This site on L-dopachrome isomerase from Desulfatibacillum posed a mixed chemical problem. Its helices offered hydrophobic side chains among acids and amides, and the neighbouring loops set prolines beside aspartates. An antibody Fv had to cover the nonpolar patches without leaving buried polar groups unpartnered.

Target: MPLIKIETNQAISEPARQGVMEKASAFVANLFGKTEQYVMVTLEPGKDMMFGATTGPTAQVTIKKIGLDAEKCSEYAKAVCDFLQQELDVPPDRVFAAFEDVNPKQLGWNGKTFG

Starting Fv: VH: QVQLQQSGAELSKPGASVKMSCKASGYDLEFRKIHWIKQRPGQGLEWIGYIYAYRGEIEYNQNFKDKATLTADKSSSTAYMELSSLTSEDSAVYYCARGLQSLAYWGQGTTLTVSS VL: DIQLTQSPSSLAVSAGDNVTMSCKSSQSLLSKGSVFINLAWYQQKPGQSPKLLIYWASTRYSGVPDRFTGSGSGTDFTLTISRVQVEDLAIYYCHQTKQPYTFGGGTKLEIK

Modelled complex:
Amino acid sequence: MPLIKIETNQAISEPARQGVMEKASAFVANLFGKTEQYVMVTLEPGKDMMFGATTGPTAQVTIKKIGLDAEKCSEYAKAVCDFLQQELDVPPDRVFAAFEDVNPKQLGWNGKTFG
Amino acid sequence: QVQLQQSGAELSKPGASVKMSCKASGYDLEFRKIHWIKQRPGQGLEWIGYIYAYRGEIEYNQNFKDKATLTADKSSSTAYMELSSLTSEDSAVYYCARGLQSLAYWGQGTTLTVSS
Amino acid sequence: DIQLTQSPSSLAVSAGDNVTMSCKSSQSLLSKGSVFINLAWYQQKPGQSPKLLIYWASTRYSGVPDRFTGSGSGTDFTLTISRVQVEDLAIYYCHQTKQPYTFGGGTKLEIK
């Protein structure tokens, strides 16, 4: 059920992109105590991006999840930053992580909703 | 080829100072922590400190606080380490390394020999 | 300060053997608010710079053969090398990144 979208100006070579997506899927599954069965990863490297009036390394991460606990988002943001530092070489002070709690009646899969 | 290129070997006298460099290529050094690591002959790795130029952050191992000075030049993408009041205990290979957590990229090392 | 103790200090094995080496931390390396363990392993061959092998205790860095396996949690960590090859002659260091960075003392691997 978790959807993670990673947008970054960092380049990732074509052969390396699948490995990054696999690690992101496992990361998100572990973060929420879920299997990877319904994890979706979207990876958009090489974007034209600016943060703080500079084009240095930056990323925007959006996580959508049914039953997202807003009280834990500080912990989730820390984990997202740790992942991005290690795997994409993006410093945490140049990351926005946005978390969206999704109503199960408004998330479709296989022609049906989860709600 | 090498993403961190360090300056050449140094031969120095006790009491002098030496400044060595670590040049990043293909990256803006400003947005990465540049770490410095000491390794004496036949001995292990000892962390000296890091510099993170984007935020002006410098952190030292307490054992090197009065020995090492870390600087960076953003325009040339070069980090520097100056060692002062040299003694024979400062004879070592000094590495620069880049990483925001684990150190994935290492320079080739600069050998410093301090001899009387 | 977090201390890392590696054992053994050295070992010698025949090519094809499996080897295990230990790294023990004086404090837990699990960060609050993170699922990641702040432990890495490095290989340093004679005359070379250290090279990253394993990060987050068990994740192999890109290009590292699968015969290198990291494991452990909390304070006790293990690097296992299966079917050791002559090229694995090196000193292996653990490294913690939770607080002021600390390296273990190293384990020297020799191949008979």
């Amino acid at each position: 059920m978790p959807l993670i979208k990673i947008e970054t100006n960092q380049a990732i070579s074509e052969p390396a992109r699948q490995g990054v997506m696999e690690k992101a899927s496992a990361f998100v599954a572990n973060l929420f105590g879920k299997t990877e069965q319904y994890v979706m990863v979207t990876l958009e490297p090489g974007k034209d991006m600016m943060f703080g009036a500079t084009t240095g390394p930056t990323a925007q991460v959006t996580i959508k999840k049914i039953g997202l606990d807003a009280e834990k988002c500080s912990e989730y943001a820390k984990a997202v930053c740790d992942f991005l530092q290690q795997e994409l070489d993006v410093p945490p002070d140049r990351v926005f992580a946005a978390f969206e709690d999704v109503n199960p009646k408004q998330l479709g899969w296989n022609g049906k909703t989860f709600g | 080829q090498v993403q961190l290129q360090q300056s050449g070997a140094e031969l120095s006298k006790p009491g002098a100072s030496v400044k060595m460099s670590c040049k990043a290529s293909g990256y803006d050094l400003e947005f990465r922590k540049i770490h410095w690591i000491k390794q004496r002959p036949g001995q292990g790795l000892e962390w000296i400190g890091y510099i993170y130029a984007y935020r002006g952050e410098i952190e030292y191992n307490q054992n090197f606080k009065d020995k090492a000075t870390l600087t960076a030049d953003k325009s040339s993408s070069t980090a520097y380490m100056e060692l002062s009041s040299l003694t024979s205990e400062d004879s070592a290979v000094y590495y620069c390394a880049r990483g925001l957590q684990s150190l994935a990229y290492w320079g080739q090392g600069t050998t410093l020999t301090v001899s009387s | 300060d977090i201390q890392l103790t590696q054992s053994p200090s050295s070992l010698a094995v025949s090519a094809g053997d499996n080897v295990t080496m230990s790294c023990k931390s004086s404090q837990s390396l699990l960060s609050k608010g993170s699922v990641f363990i702040n432990l890495a392993w490095y290989q340093q061959k004679p005359g070379q710079s250290p090279k990253l092998l394993i990060y987050w205790a068990s994740t192999r860095y890109s290009g590292v053969p699968d015969r290198f396996t990291g494991s452990g949690s909390g304070t006790d960590f293990t690097l296992t090398i299966s079917r050791v090859q002559v090229e694995d002659l090196a000193i292996y260091y653990c490294h913690q990144t939770k607080q002021p960075y600390t390296f273990g003392g190293g384990t020297k691997l020799e191949i008979k």

All structures and binding outcomes here were computed, and none came from an assay. Numbering runs sequentially along each chain. Binder residues are marked heavy-chain or light-chain, and the residues they touch are the target's. Each design edited the incumbent, the best design up to that point.

## Design 1

Heavy-chain Y52N, R98N and Q101N replaced partners of D93, D89 and D82, respectively. Light-chain F36I replaced a ring lying against F27, A79, D82 and F83. Predicted binding was far weaker, and no reliable pose emerged. Shorter side chains may have fallen short of these partners.

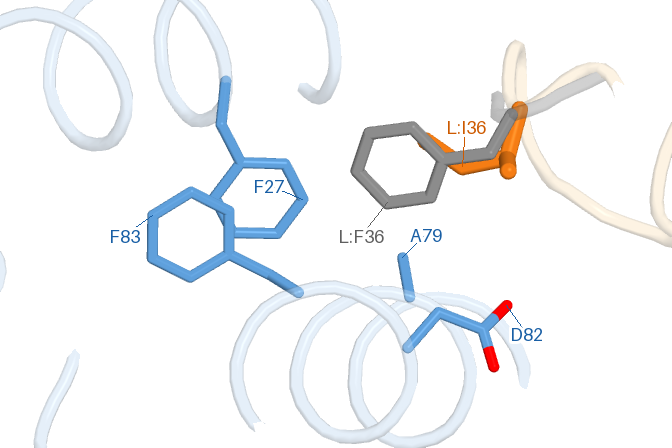
Light-chain F36I is overlaid on the starting pose near F27, A79, D82 and F83, with the old side chain gray, the new orange and the target blue. These views use one predicted model apiece and draw its polar contacts as dashes; the text follows the consensus of the predictions, so the two can differ.

## Design 2

Heavy-chain R32V and R98N replaced both arginines paired with D89, and heavy-chain Y52N a partner of D93. Light-chain V35A trimmed a residue touching N30 and L31. The calculation strongly disfavored the set and could not place it confidently. Lost charge pairing was one possible cause.

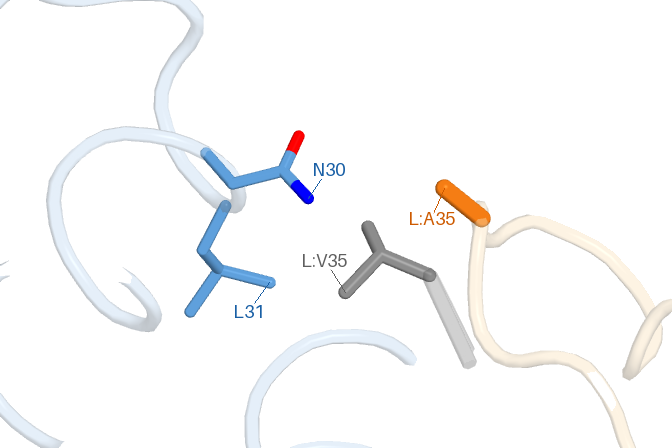
Light-chain V35A is overlaid on the starting pose beside N30 and L31.

## Design 3

Heavy-chain Y52W, R98N and L100I altered contacts with D93, D89 and Q85, while light-chain G33Q extended a glycine grazing E75, K78 and A79. This design scored far below the incumbent, without a dependable pose. All three designs so far had changed heavy-chain Y52 and R98, casting suspicion on both without isolating either.

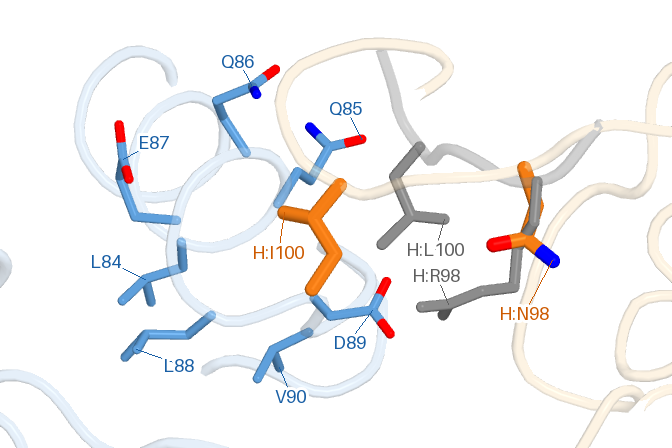
Heavy-chain L100I and R98N are overlaid on the starting pose along target residues L84 to V90.

## Design 4

Heavy-chain R32Y replaced an arginine salt-bridged to D89. Predicted binding was essentially unchanged, and the edit was not kept. The tyrosine rested against P57 and D89 and hydrogen-bonded to Q10 and the D89 backbone, apparently offsetting the lost charge.

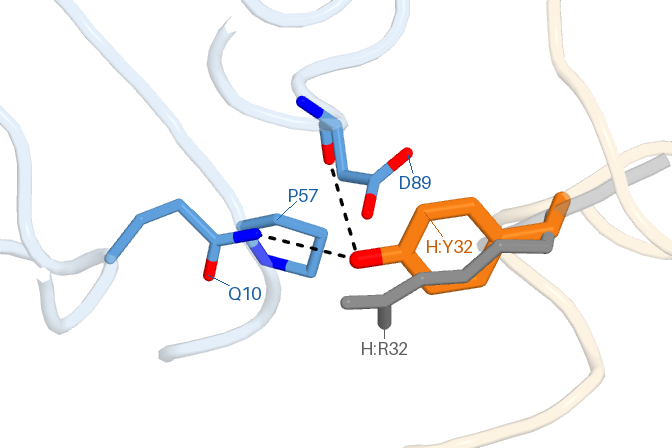
Heavy-chain R32Y is shown with Q10, P57 and D89.

## Design 5

Light-chain Y55L changed a framework tyrosine that hydrogen-bonded to K23 and E87 and leaned on Q86 and E87. This single edit was computed to be highly unfavorable, leaving no trustworthy pose. Leucine probably lacked both the reach and the hydroxyl needed there.

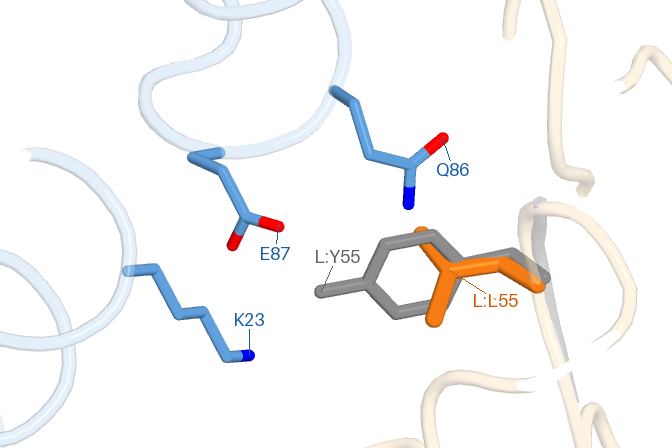
Light-chain Y55L is overlaid on the starting pose by K23, Q86 and E87.

## Design 6

Heavy-chain L100F enlarged a residue touching Q85, and heavy-chain A104K lengthened one with no steady contact. The calculation favored the pair, which became the incumbent. The phenylalanine covered Q85, P91 and P92, while the lysine bonded to the Q86 backbone and paired with D89, whose salt bridge to heavy-chain R32 disappeared. Either ring-on-proline packing or the new charge pair could explain the gain.

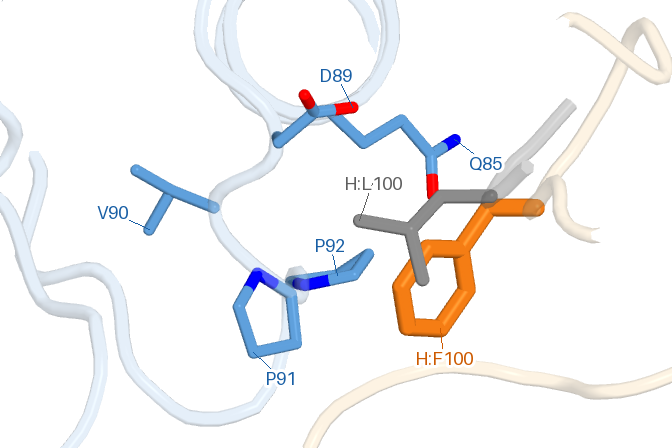
Heavy-chain L100F is shown with Q85, D89, V90, P91 and P92.

## Design 7

Heavy-chain R32Y changed a residue now touching P57 and D89, and heavy-chain Q101L one that hydrogen-bonded to D82 and touched Q85. Light-chain K32P and G33A altered residues skimming K78 and the E75–A79 stretch, respectively. Predicted binding was stronger, and all four were carried forward.

The tyrosine added a hydrogen bond to Q10, the leucine lay against D82 and Q85, and heavy-chain Y105 gained a bond to D89. The light-chain pair made little contact, though it may have stiffened its loop. With R32Y neutral earlier, the gain plausibly came from the other edits or the changed surroundings.

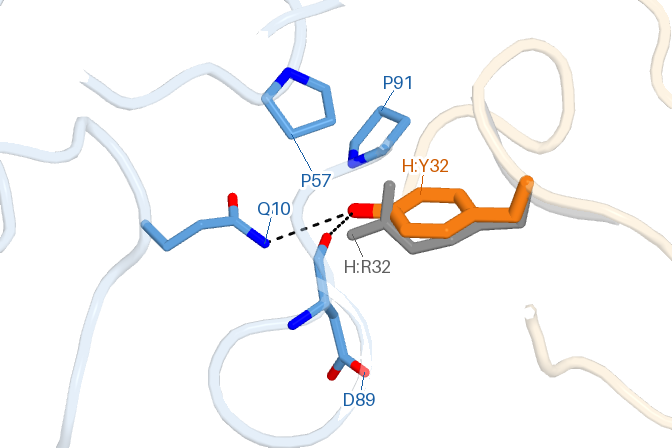
Heavy-chain R32Y is shown with Q10, P57, D89 and P91.

## Design 8

Heavy-chain Y54N replaced a ring that lay on D93 and R94 and hydrogen-bonded to R94. Light-chain Y55T replaced the partner of K23, Q86 and E87. The result was expected to be a weaker binder. The asparagine only brushed D93, and the threonine kept only Q86, its hydroxyl presumably too close to the backbone to reach K23 and E87.

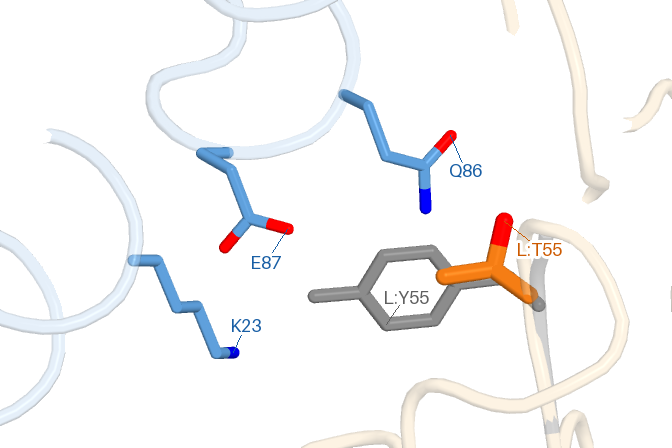
Light-chain Y55T is shown with K23, Q86 and E87.

## Design 9

Heavy-chain F31L changed a ring spanning T54, G56, P57 and R94, and light-chain W56N one covering F83, Q86 and E87. The pair scored far below the incumbent. The leucine made only glancing contacts and the asparagine no steady ones, suggesting that one or both sites needed a broad aromatic face.

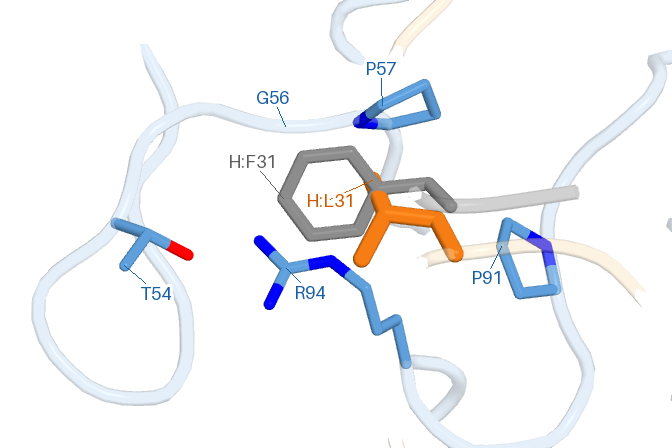
Heavy-chain F31L is shown with T54, G56, P57, P91 and R94.

## Design 10

Heavy-chain F31I altered the same loop contact, while light-chain F36Y added a hydroxyl to the ring against F27, A79, D82 and F83. The calculation disfavored this combination. The isoleucine held only P57 and P91, and the tyrosine lost F83. A branched side chain may have fitted the loop poorly, or the hydroxyl may have been unwelcome in a hydrophobic patch.

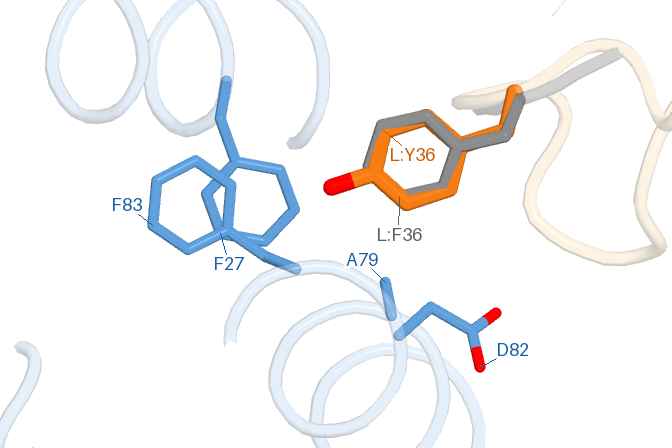
Light-chain F36Y is shown with F27, A79, D82 and F83.

## Design 11

Heavy-chain Y52T shortened a hydrogen-bond partner of D93, and heavy-chain F100W enlarged the ring over Q85, P91 and P92. Predicted binding was much weaker. The threonine lost contact, the tryptophan lost P91, and heavy-chain Y54 let go of R94. A loosened hold on this target loop was the likely cost, though neither edit was isolated.

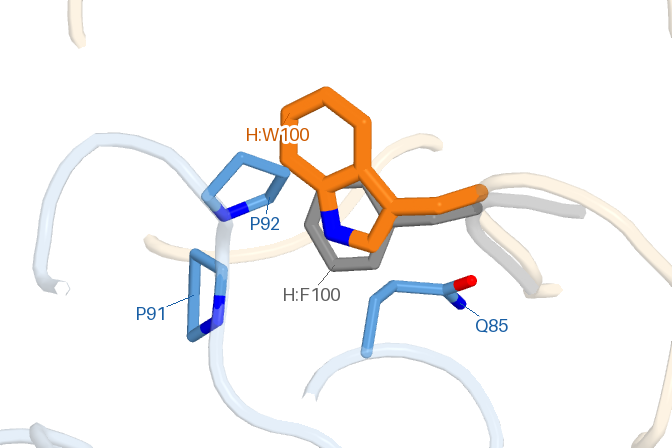
Heavy-chain F100W is shown with Q85, P91 and P92.

## Design 12

Heavy-chain F31Y, Y54Q and F100N changed the rings at T54/G56/P57/R94, D93/R94 and Q85/P91/P92, respectively. Light-chain A33S altered a residue grazing E75. The design scored level with the incumbent, which stayed. The tyrosine kept most of its packing and hydrogen-bonded to T54, and the asparagine bonded to Q85 but left the prolines. The glutamine and serine made only faint contact. New hydrogen bonds may have balanced lost packing.

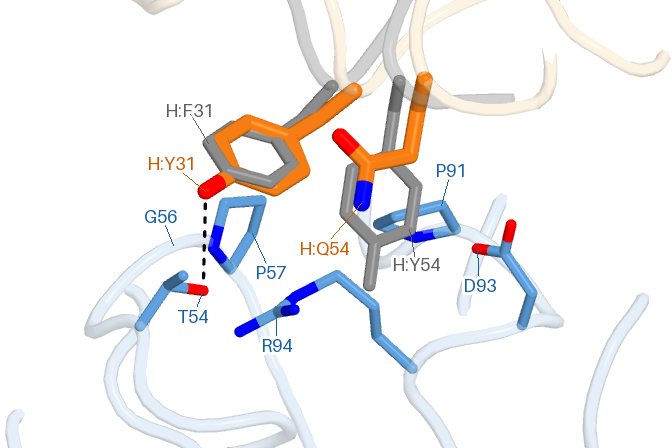
Heavy-chain F31Y and Y54Q are shown with T54, G56, P57, P91, D93 and R94.

## Design 13

Heavy-chain L101R changed the contact with D82 and Q85, and heavy-chain S102D a hydrogen-bond partner of Q86. Light-chain A33T enlarged the residue near E75, and light-chain Y55F removed the hydroxyl serving K23 and E87. The set was computed to be strongly unfavorable. The arginine paired with D82 and the threonine met E75, but the aspartate lost the Q86 bond and the phenylalanine kept only Q86. The missing hydroxyl, or added acid on an acidic face, may have outweighed the salt bridge.

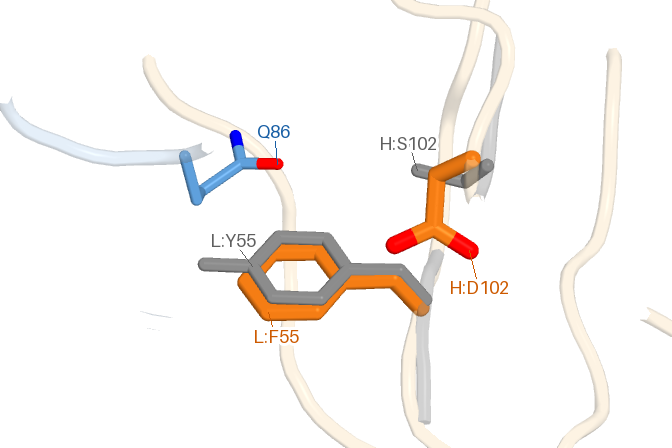
Light-chain Y55F and heavy-chain S102D are shown near Q86, with the earlier binder superimposed.

## Design 14

Heavy-chain R55P replaced an arginine salt-bridged to D93. The calculation showed no clear preference, so the incumbent stood. The proline scarcely reached D93, suggesting that the bridge added little while heavy-chain Y52 still engaged that acid.

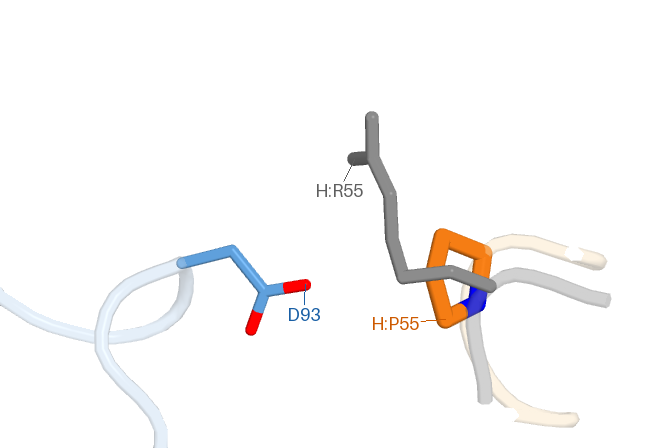
Heavy-chain R55P is shown beside D93.

## Design 15

Light-chain N38Y enlarged a residue with no steady target contact. It scored above the incumbent and replaced it. The tyrosine lay against D82 and hydrogen-bonded to it, and light-chain W56 also gained contact there. The longer side chain probably filled a gap and supplied a donor to an acid that had lost hydrogen bonds in design 7.

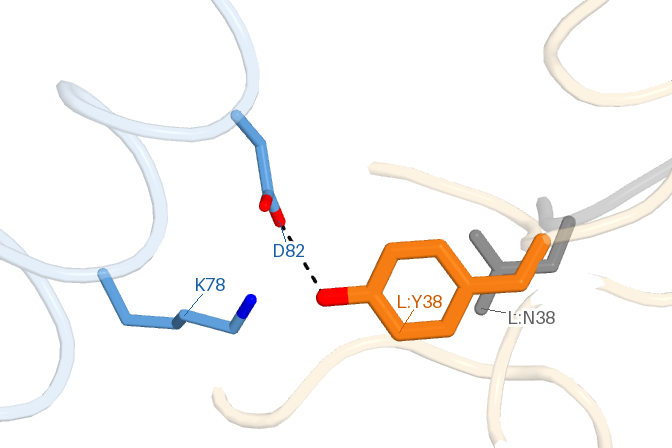
Light-chain N38Y is shown with K78 and D82.

## Design 16

Heavy-chain Y52R replaced the tyrosine hydrogen-bonded to D93. Predicted binding stayed about the same, and the edit was dropped. The arginine paired with D93 and touched P91, but heavy-chain E57 came close to the like-charged D93, and two hydrogen bonds to D89 were lost. These changes may have cancelled out.

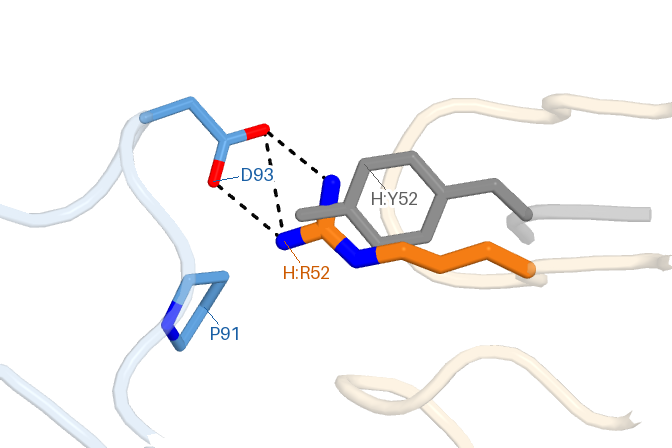
Heavy-chain Y52R is shown with P91 and D93.

## Design 17

Heavy-chain Y54Q, now alone, replaced the ring on D93 and R94. It was computed to be roughly neutral and was not adopted. The glutamine merely brushed both residues, so the ring seemed dispensable, which pointed to light-chain Y55T as the likelier liability in design 8.

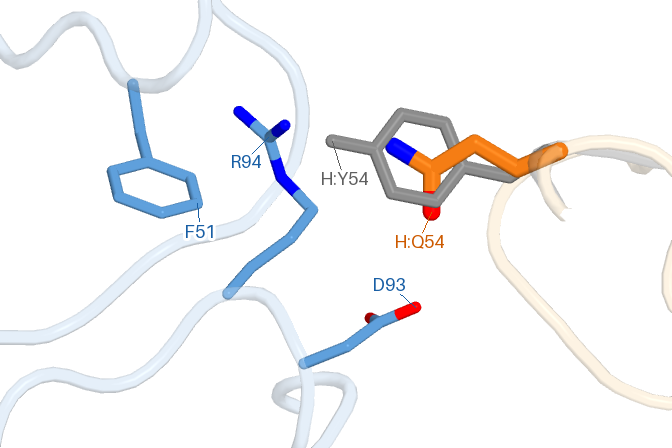
Heavy-chain Y54Q is shown with F51, D93 and R94.

## What this target wants

Design 15 was the best overall, with a confidently modelled interface and predicted binding far stronger than the start. It carried heavy-chain R32Y, L100F, Q101L and A104K, and light-chain K32P, G33A and N38Y.

Final Fv: VH: QVQLQQSGAELSKPGASVKMSCKASGYDLEFYKIHWIKQRPGQGLEWIGYIYAYRGEIEYNQNFKDKATLTADKSSSTAYMELSSLTSEDSAVYYCARGFLSLKYWGQGTTLTVSS VL: DIQLTQSPSSLAVSAGDNVTMSCKSSQSLLSPASVFIYLAWYQQKPGQSPKLLIYWASTRYSGVPDRFTGSGSGTDFTLTISRVQVEDLAIYYCHQTKQPYTFGGGTKLEIK

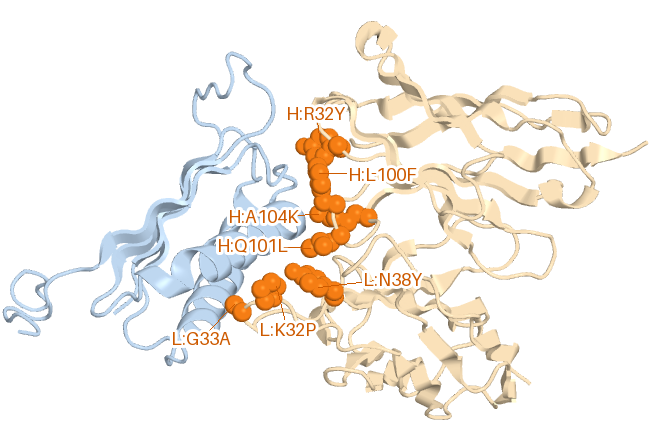
The final complex shows the target in pale blue, the binder in pale orange and the changed side chains as orange spheres.

On the helices, the predictions favored light-chain tyrosines at 55, for K23 and E87, and at 38, for D82, both supported by single edits. Combined edits also argued for keeping light-chain F36 and W56 around F83.

On the loops, they favored an aromatic ring at heavy-chain 31 and a long hydrogen-bond donor, tyrosine or arginine, at heavy-chain 52 for D93. The best design surrounded D89 with heavy-chain Y32, R98, K104 and Y105, and covered Q85 with heavy-chain F100 and L101, though their individual contributions remained unresolved. Heavy-chain 54 and 55 each tolerated a substitution that gave up most of their contact.

The predictions argued most clearly against replacing light-chain Y55. More tentatively, they disfavored shortening heavy-chain Y52 or R98, shrinking the rings at heavy-chain 31 or light-chain 56, and placing an acid at heavy-chain 102.